# Shaping a minibinder for a phasin helical surface

A lone histidine sits among the leucines and tyrosines of a helical site on a phasin domain-containing protein from Ectothiorhodospiraceae. That protein is our target, and the binder is a 68-residue, three-helix miniprotein.

Target sequence: MNTSALNPYAMPLQRLLVSPLKALTGLTLVYLERLMLEQLDSAQRQHTQVIELARQGLPVTTGDEPQALLHAQEQALRRWQDEVLGAAKVQARLHALYLEHVQILNRHTSEGLSQALRHEPARQAA

Starting binder: NKLFKKFKKLKNKFLEIFADDDDDDFDEFFEFFKELSKFLKKFKKKYGNDELDEILDIINDFADEFFA

All structures and outcomes here are computed: a predicted interface, rather than an assay, decides how each mutant ranks. Every substitution is made in the binder, and each mutant is compared with the current lead, the best design up to that point. The starting design holds that role at first, although it has no reliably predicted position on the target.

## Hydrophobic positions in helices 2 and 3

F29Y+F66L+F67E ranks lower than the start. It replaces three phenylalanines, adding a hydroxyl in helix 2 and a smaller side chain and a charge at the end of helix 3. Neither design docks convincingly, so contacts cannot explain the drop.

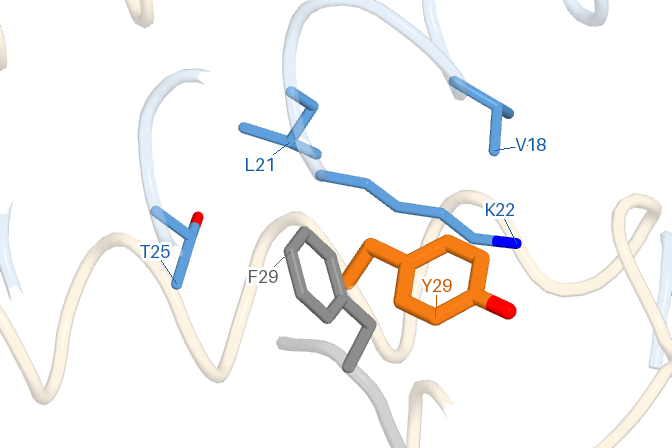
F29Y near target V18, L21, K22 and T25, with the old side chain gray, the new one orange and target residues blue. Only one of the repeated predictions is pictured each time, with dashes for its possible hydrogen bonds; a bond that most other predictions lack is treated as absent in the text.

I55P also ranks lower, and its placement remains uncertain. Proline lacks a backbone amide hydrogen, so it may disrupt helix 3.

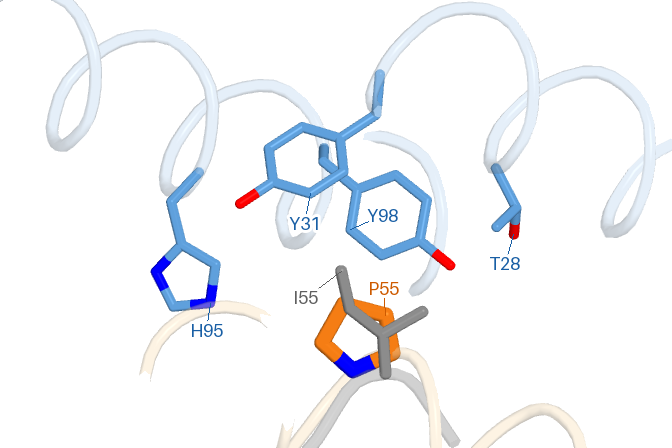
I55P with target T28, Y31, H95 and Y98.

With F39L, the design ranks higher and becomes the current lead. The complex now has a credible arrangement, in which this helix 2 leucine just grazes target L32. So light a contact hardly explains the gain; the smaller side chain may let the binder's helices settle more comfortably.

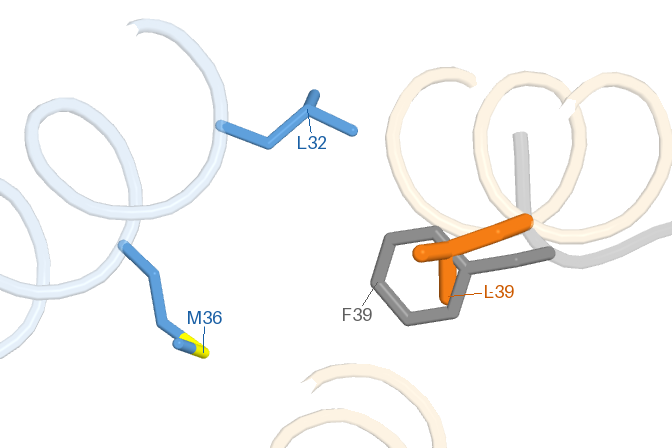
F39L beside target L32 and M36.

## Helix 3 and the loop before it

E54R ranks far lower. The helix 3 glutamate hydrogen-bonds to target H95 and lies against H95 and L99, whereas the arginine mutant has no dependable binding mode. A longer, positive side chain that cannot accept that hydrogen bond is probably a poor partner for the histidine.

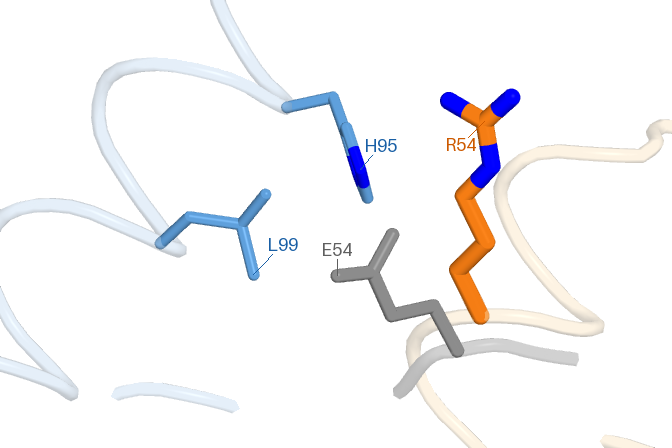
E54R next to target H95 and L99.

F62G falls far below the lead as well. The ring rests on target L24, L105 and N106, and without it the docking becomes uncertain. Glycine removes that packing and favors helices poorly, and either effect could contribute.

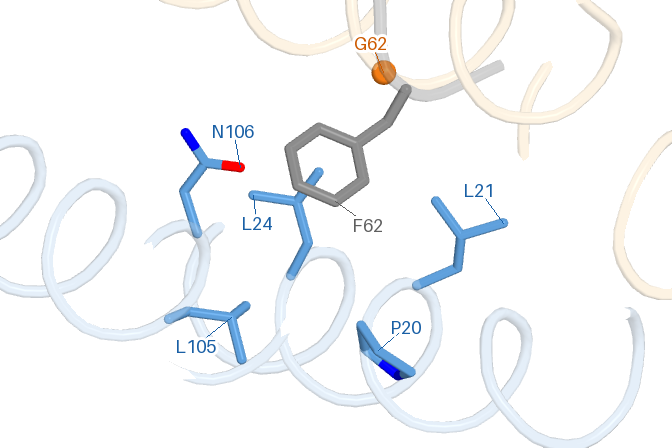
F62G with target P20, L21, L24, L105 and N106.

In the loop, N49H ranks lower. The asparagine only brushes target Y31, L35 and Q91, yet the histidine mutant can no longer be placed with confidence. Its polar ring may fit badly here, though such faint contacts leave the cause open.

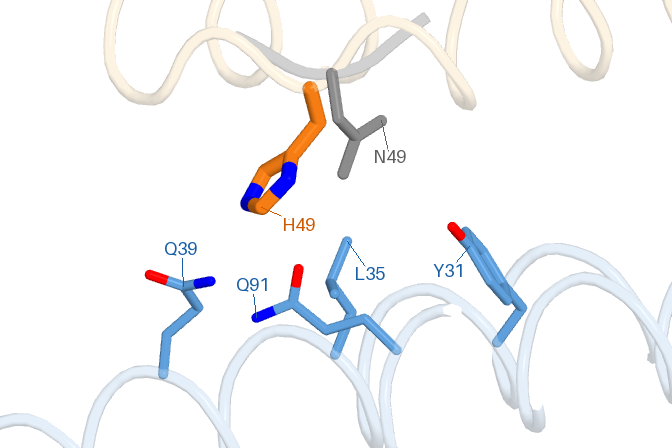
N49H near target Y31, L35, Q39 and Q91.

I55V+E65R ranks higher, and both helix 3 substitutions are carried forward. Valine keeps the isoleucine's packing against target Y31 and Y98 but gives up H95. Arginine hydrogen-bonds to target N106, where the glutamate had no lasting partner. Either substitution could account for the gain.

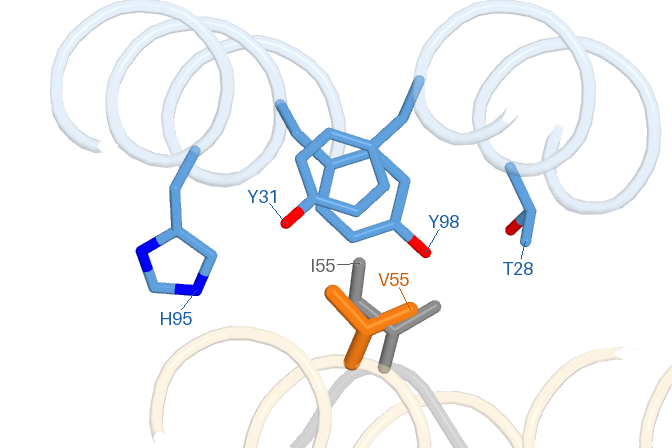
I55V among target T28, Y31, H95 and Y98.

F30I+E51D+E54D+V55I ranks far lower and loses its defined placement. Binder F30 has no consistent target contact, and V55I restores a residue that an earlier lead tolerated. Suspicion falls on the two shortened glutamates: E51 lies against target H95, and E54 against H95 and L99. Aspartate keeps their charge but may lack their reach, although this mutant cannot separate the four effects.

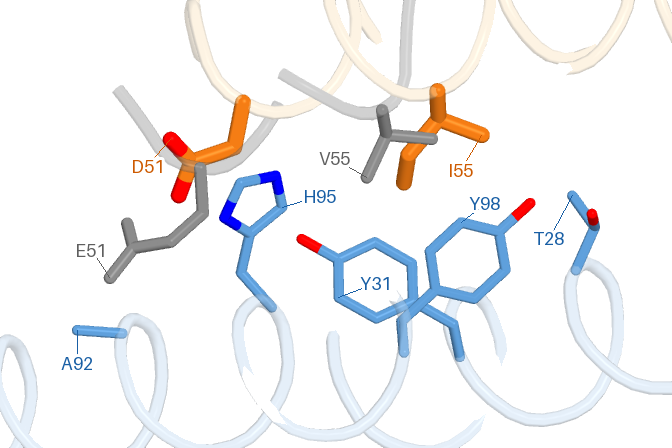
V55I and E51D with target T28, Y31, A92, H95 and Y98.

## Helices 1 and 3 along the target's leucine-rich face

F18D+L52I+I59V+F66V ranks higher and takes over as the current lead. In helix 1, aspartate gives up the phenylalanine's packing on target K22 and has no steady partner yet. In helix 3, position 52 stays on target L35, while position 59 keeps target T28 and loses L24. Position 66 shifts from target L21 and T109 to L17 and L21, and binder F62 trades target N106 for P20. Smaller side chains may let the helix reseat itself, but the credit belongs to the group.

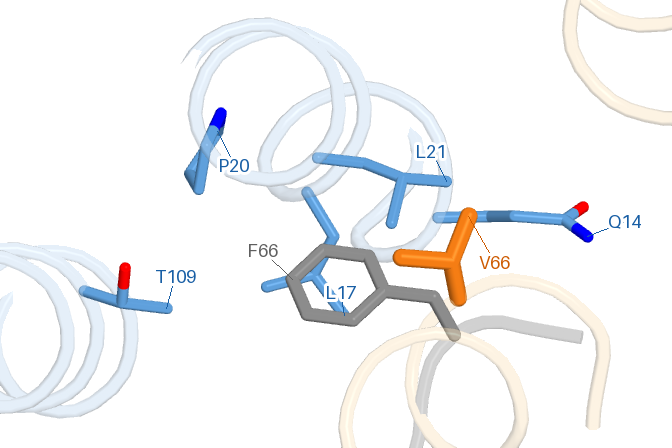
F66V with target Q14, L17, P20, L21 and T109.

F4M ranks about level with the lead, so F4 stays. Both side chains pack against target M36, suggesting that this helix 1 position can use either an aromatic ring or a flexible hydrophobic chain.

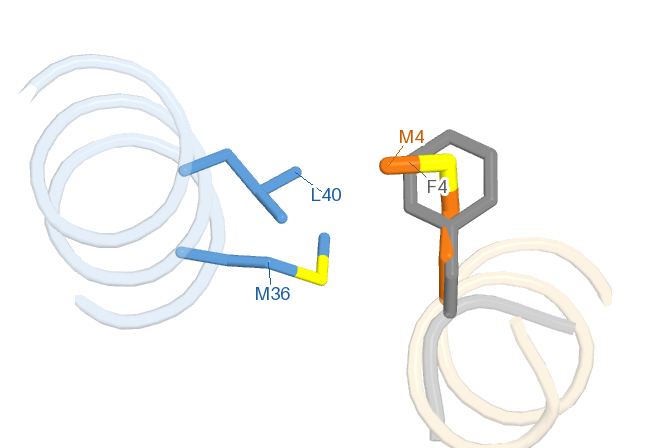
F4M beside target M36 and L40.

K11V+F14G+F67T drops far down the ranking, with no trustworthy docking. It removes three interactions: binder K11 forms a salt bridge with target E33, F14 spreads over target K22, T25, G26 and L29, and F67 rests on target L21. A glycine on the target leaves room for a large ring to approach, so losing F14 is plausibly costly, but the three losses are not isolated.

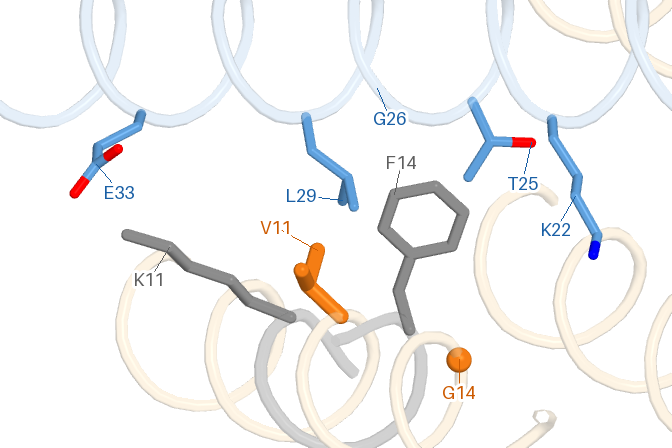
F14G and K11V with target K22, T25, G26, L29 and E33, the mutant laid onto the earlier design's pose.

R65L leaves the ranking essentially unchanged and is not kept. By now the arginine no longer bonds to target N106 and only skims L17, while leucine finds no stable contact. Position 65 appears peripheral in this lead.

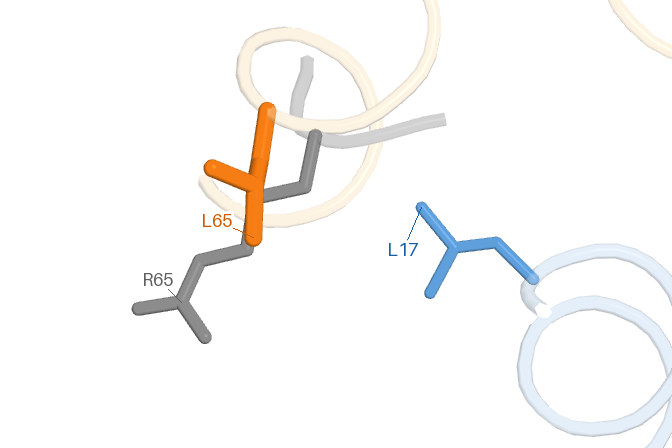
R65L near target L17.

## The loop and the flanking helices

K8F+S37I+N49L ranks higher, and all three join the current lead. Position 8 loses a marginal contact with target E33 and gains no steady replacement, while position 37 in helix 2 has no persistent contact before or after. The clearest change is in the loop: asparagine just reaches target Q91, whereas leucine packs on both L35 and Q91. A flexible nonpolar side chain may suit this spot better than the histidine tried earlier, though the other two substitutions could also help.

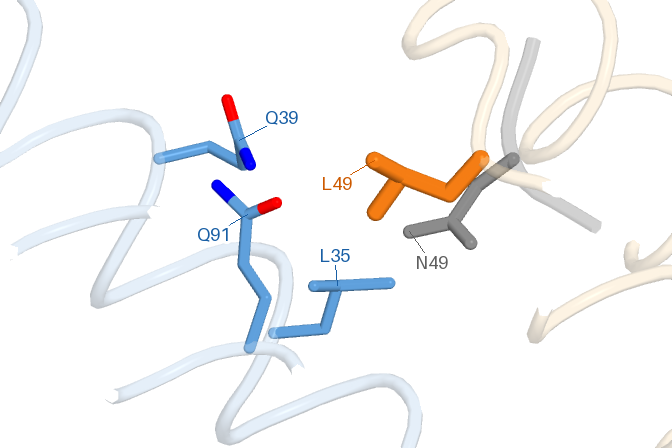
N49L with target L35, Q39 and Q91.

K11H+D18T+F33Y+E54F ranks far lower, and its position on the target is unresolved. In the lead, binder K11 pairs with target E33, and D18 now forms a salt bridge with target K22. Binder F33 rests on target L21, while E54 hydrogen-bonds to target H95 and packs on H95 and L99. The mutant replaces three charged residues that have polar partners and adds a hydroxyl near a leucine, so several explanations are possible.

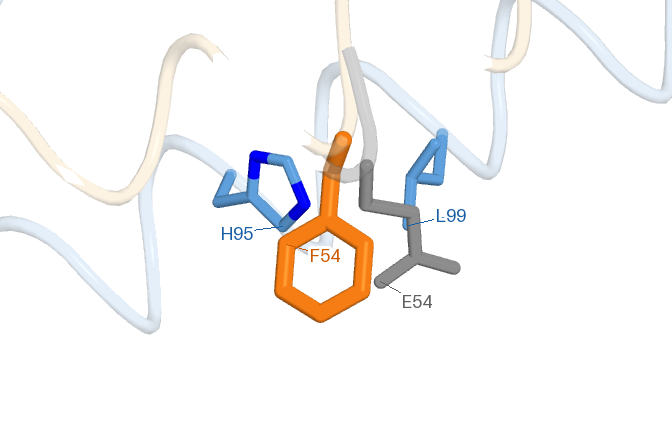
E54F next to target H95 and L99.

## Helix 2 against the target

On its own, F33V ranks higher and becomes the current lead. Where phenylalanine packs on target L21, valine only lightly meets L21 and T25. The gains lie elsewhere: binder L36 now packs on target T25 and L29, and binder I58 on target L24. Removing the ring probably lets these neighbors approach more closely. The rank rises even though binder L49 loses target Q91, binder I52 loses target L35, and E54 loses its hydrogen bond to target H95.

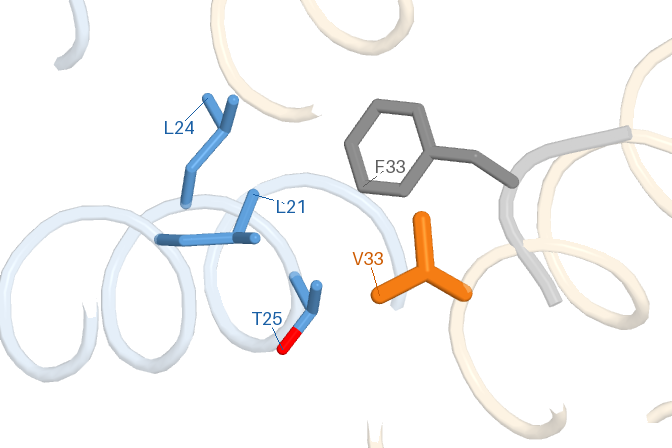
F33V with target L21, L24 and T25.

F26L ranks much the same as the lead, which keeps F26. The ring covers target Q14 and V18, while leucine retains only V18, so the Q14 contact seems dispensable.

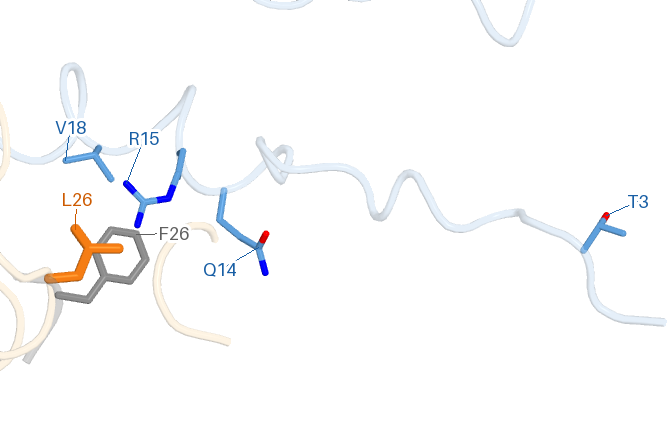
F26L with target T3, Q14, R15 and V18.

## The whole interface

The best design overall is the lead that emerges from F33V. It carries K8F+F18D+F33V+S37I+F39L+N49L+L52I+I55V+I59V+E65R+F66V, ranks far higher than the start and has a confidently predicted interface.

Final binder: NKLFKKFFKLKNKFLEIDADDDDDDFDEFFEFVKELIKLLKKFKKKYGLDEIDEVLDIVNDFADRVFA

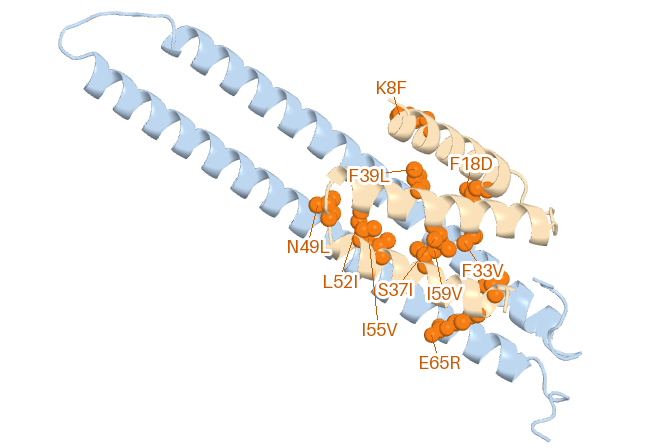
The final complex, with the target pale blue, the binder pale orange and side chains that differ from the start as orange spheres.

## What this target wants from a binder

The predictions favor a broad hydrophobic surface built from all three helices. In helix 1, binder F4, F7 and F8 gather around target M36, with methionine an acceptable alternative at position 4, and F14 covers target T25, G26 and L29. In helix 2, binder F26 and F29 meet target V18, L36 lies on target T25, T28 and L29, and binder L39, L40 and F43 share target L32. The loop's L49 rests on target L35. In helix 3, V55 meets target Y31 and Y98, I58 meets target L24 and V102, and F62, V66 and F67 surround target L21.

Size matters position by position. Single substitutions favor valine over phenylalanine at binder position 33 and leucine over phenylalanine at 39, but strongly prefer phenylalanine to glycine at 62.

Among charged residues, the predictions support keeping binder K11 opposite target E33, and glutamates at 51 and 54 against target H95. The evidence for 11 and 51 comes only from combined mutants. Every mutant that replaces E54 ranks far lower, yet the final design lacks its hydrogen bond, so its length and packing may matter along with its charge.

The predictions argue against arginine at binder position 54, histidine at 49, proline at 55 and glycine at 62, and against stripping several packing or salt-bridge residues at once.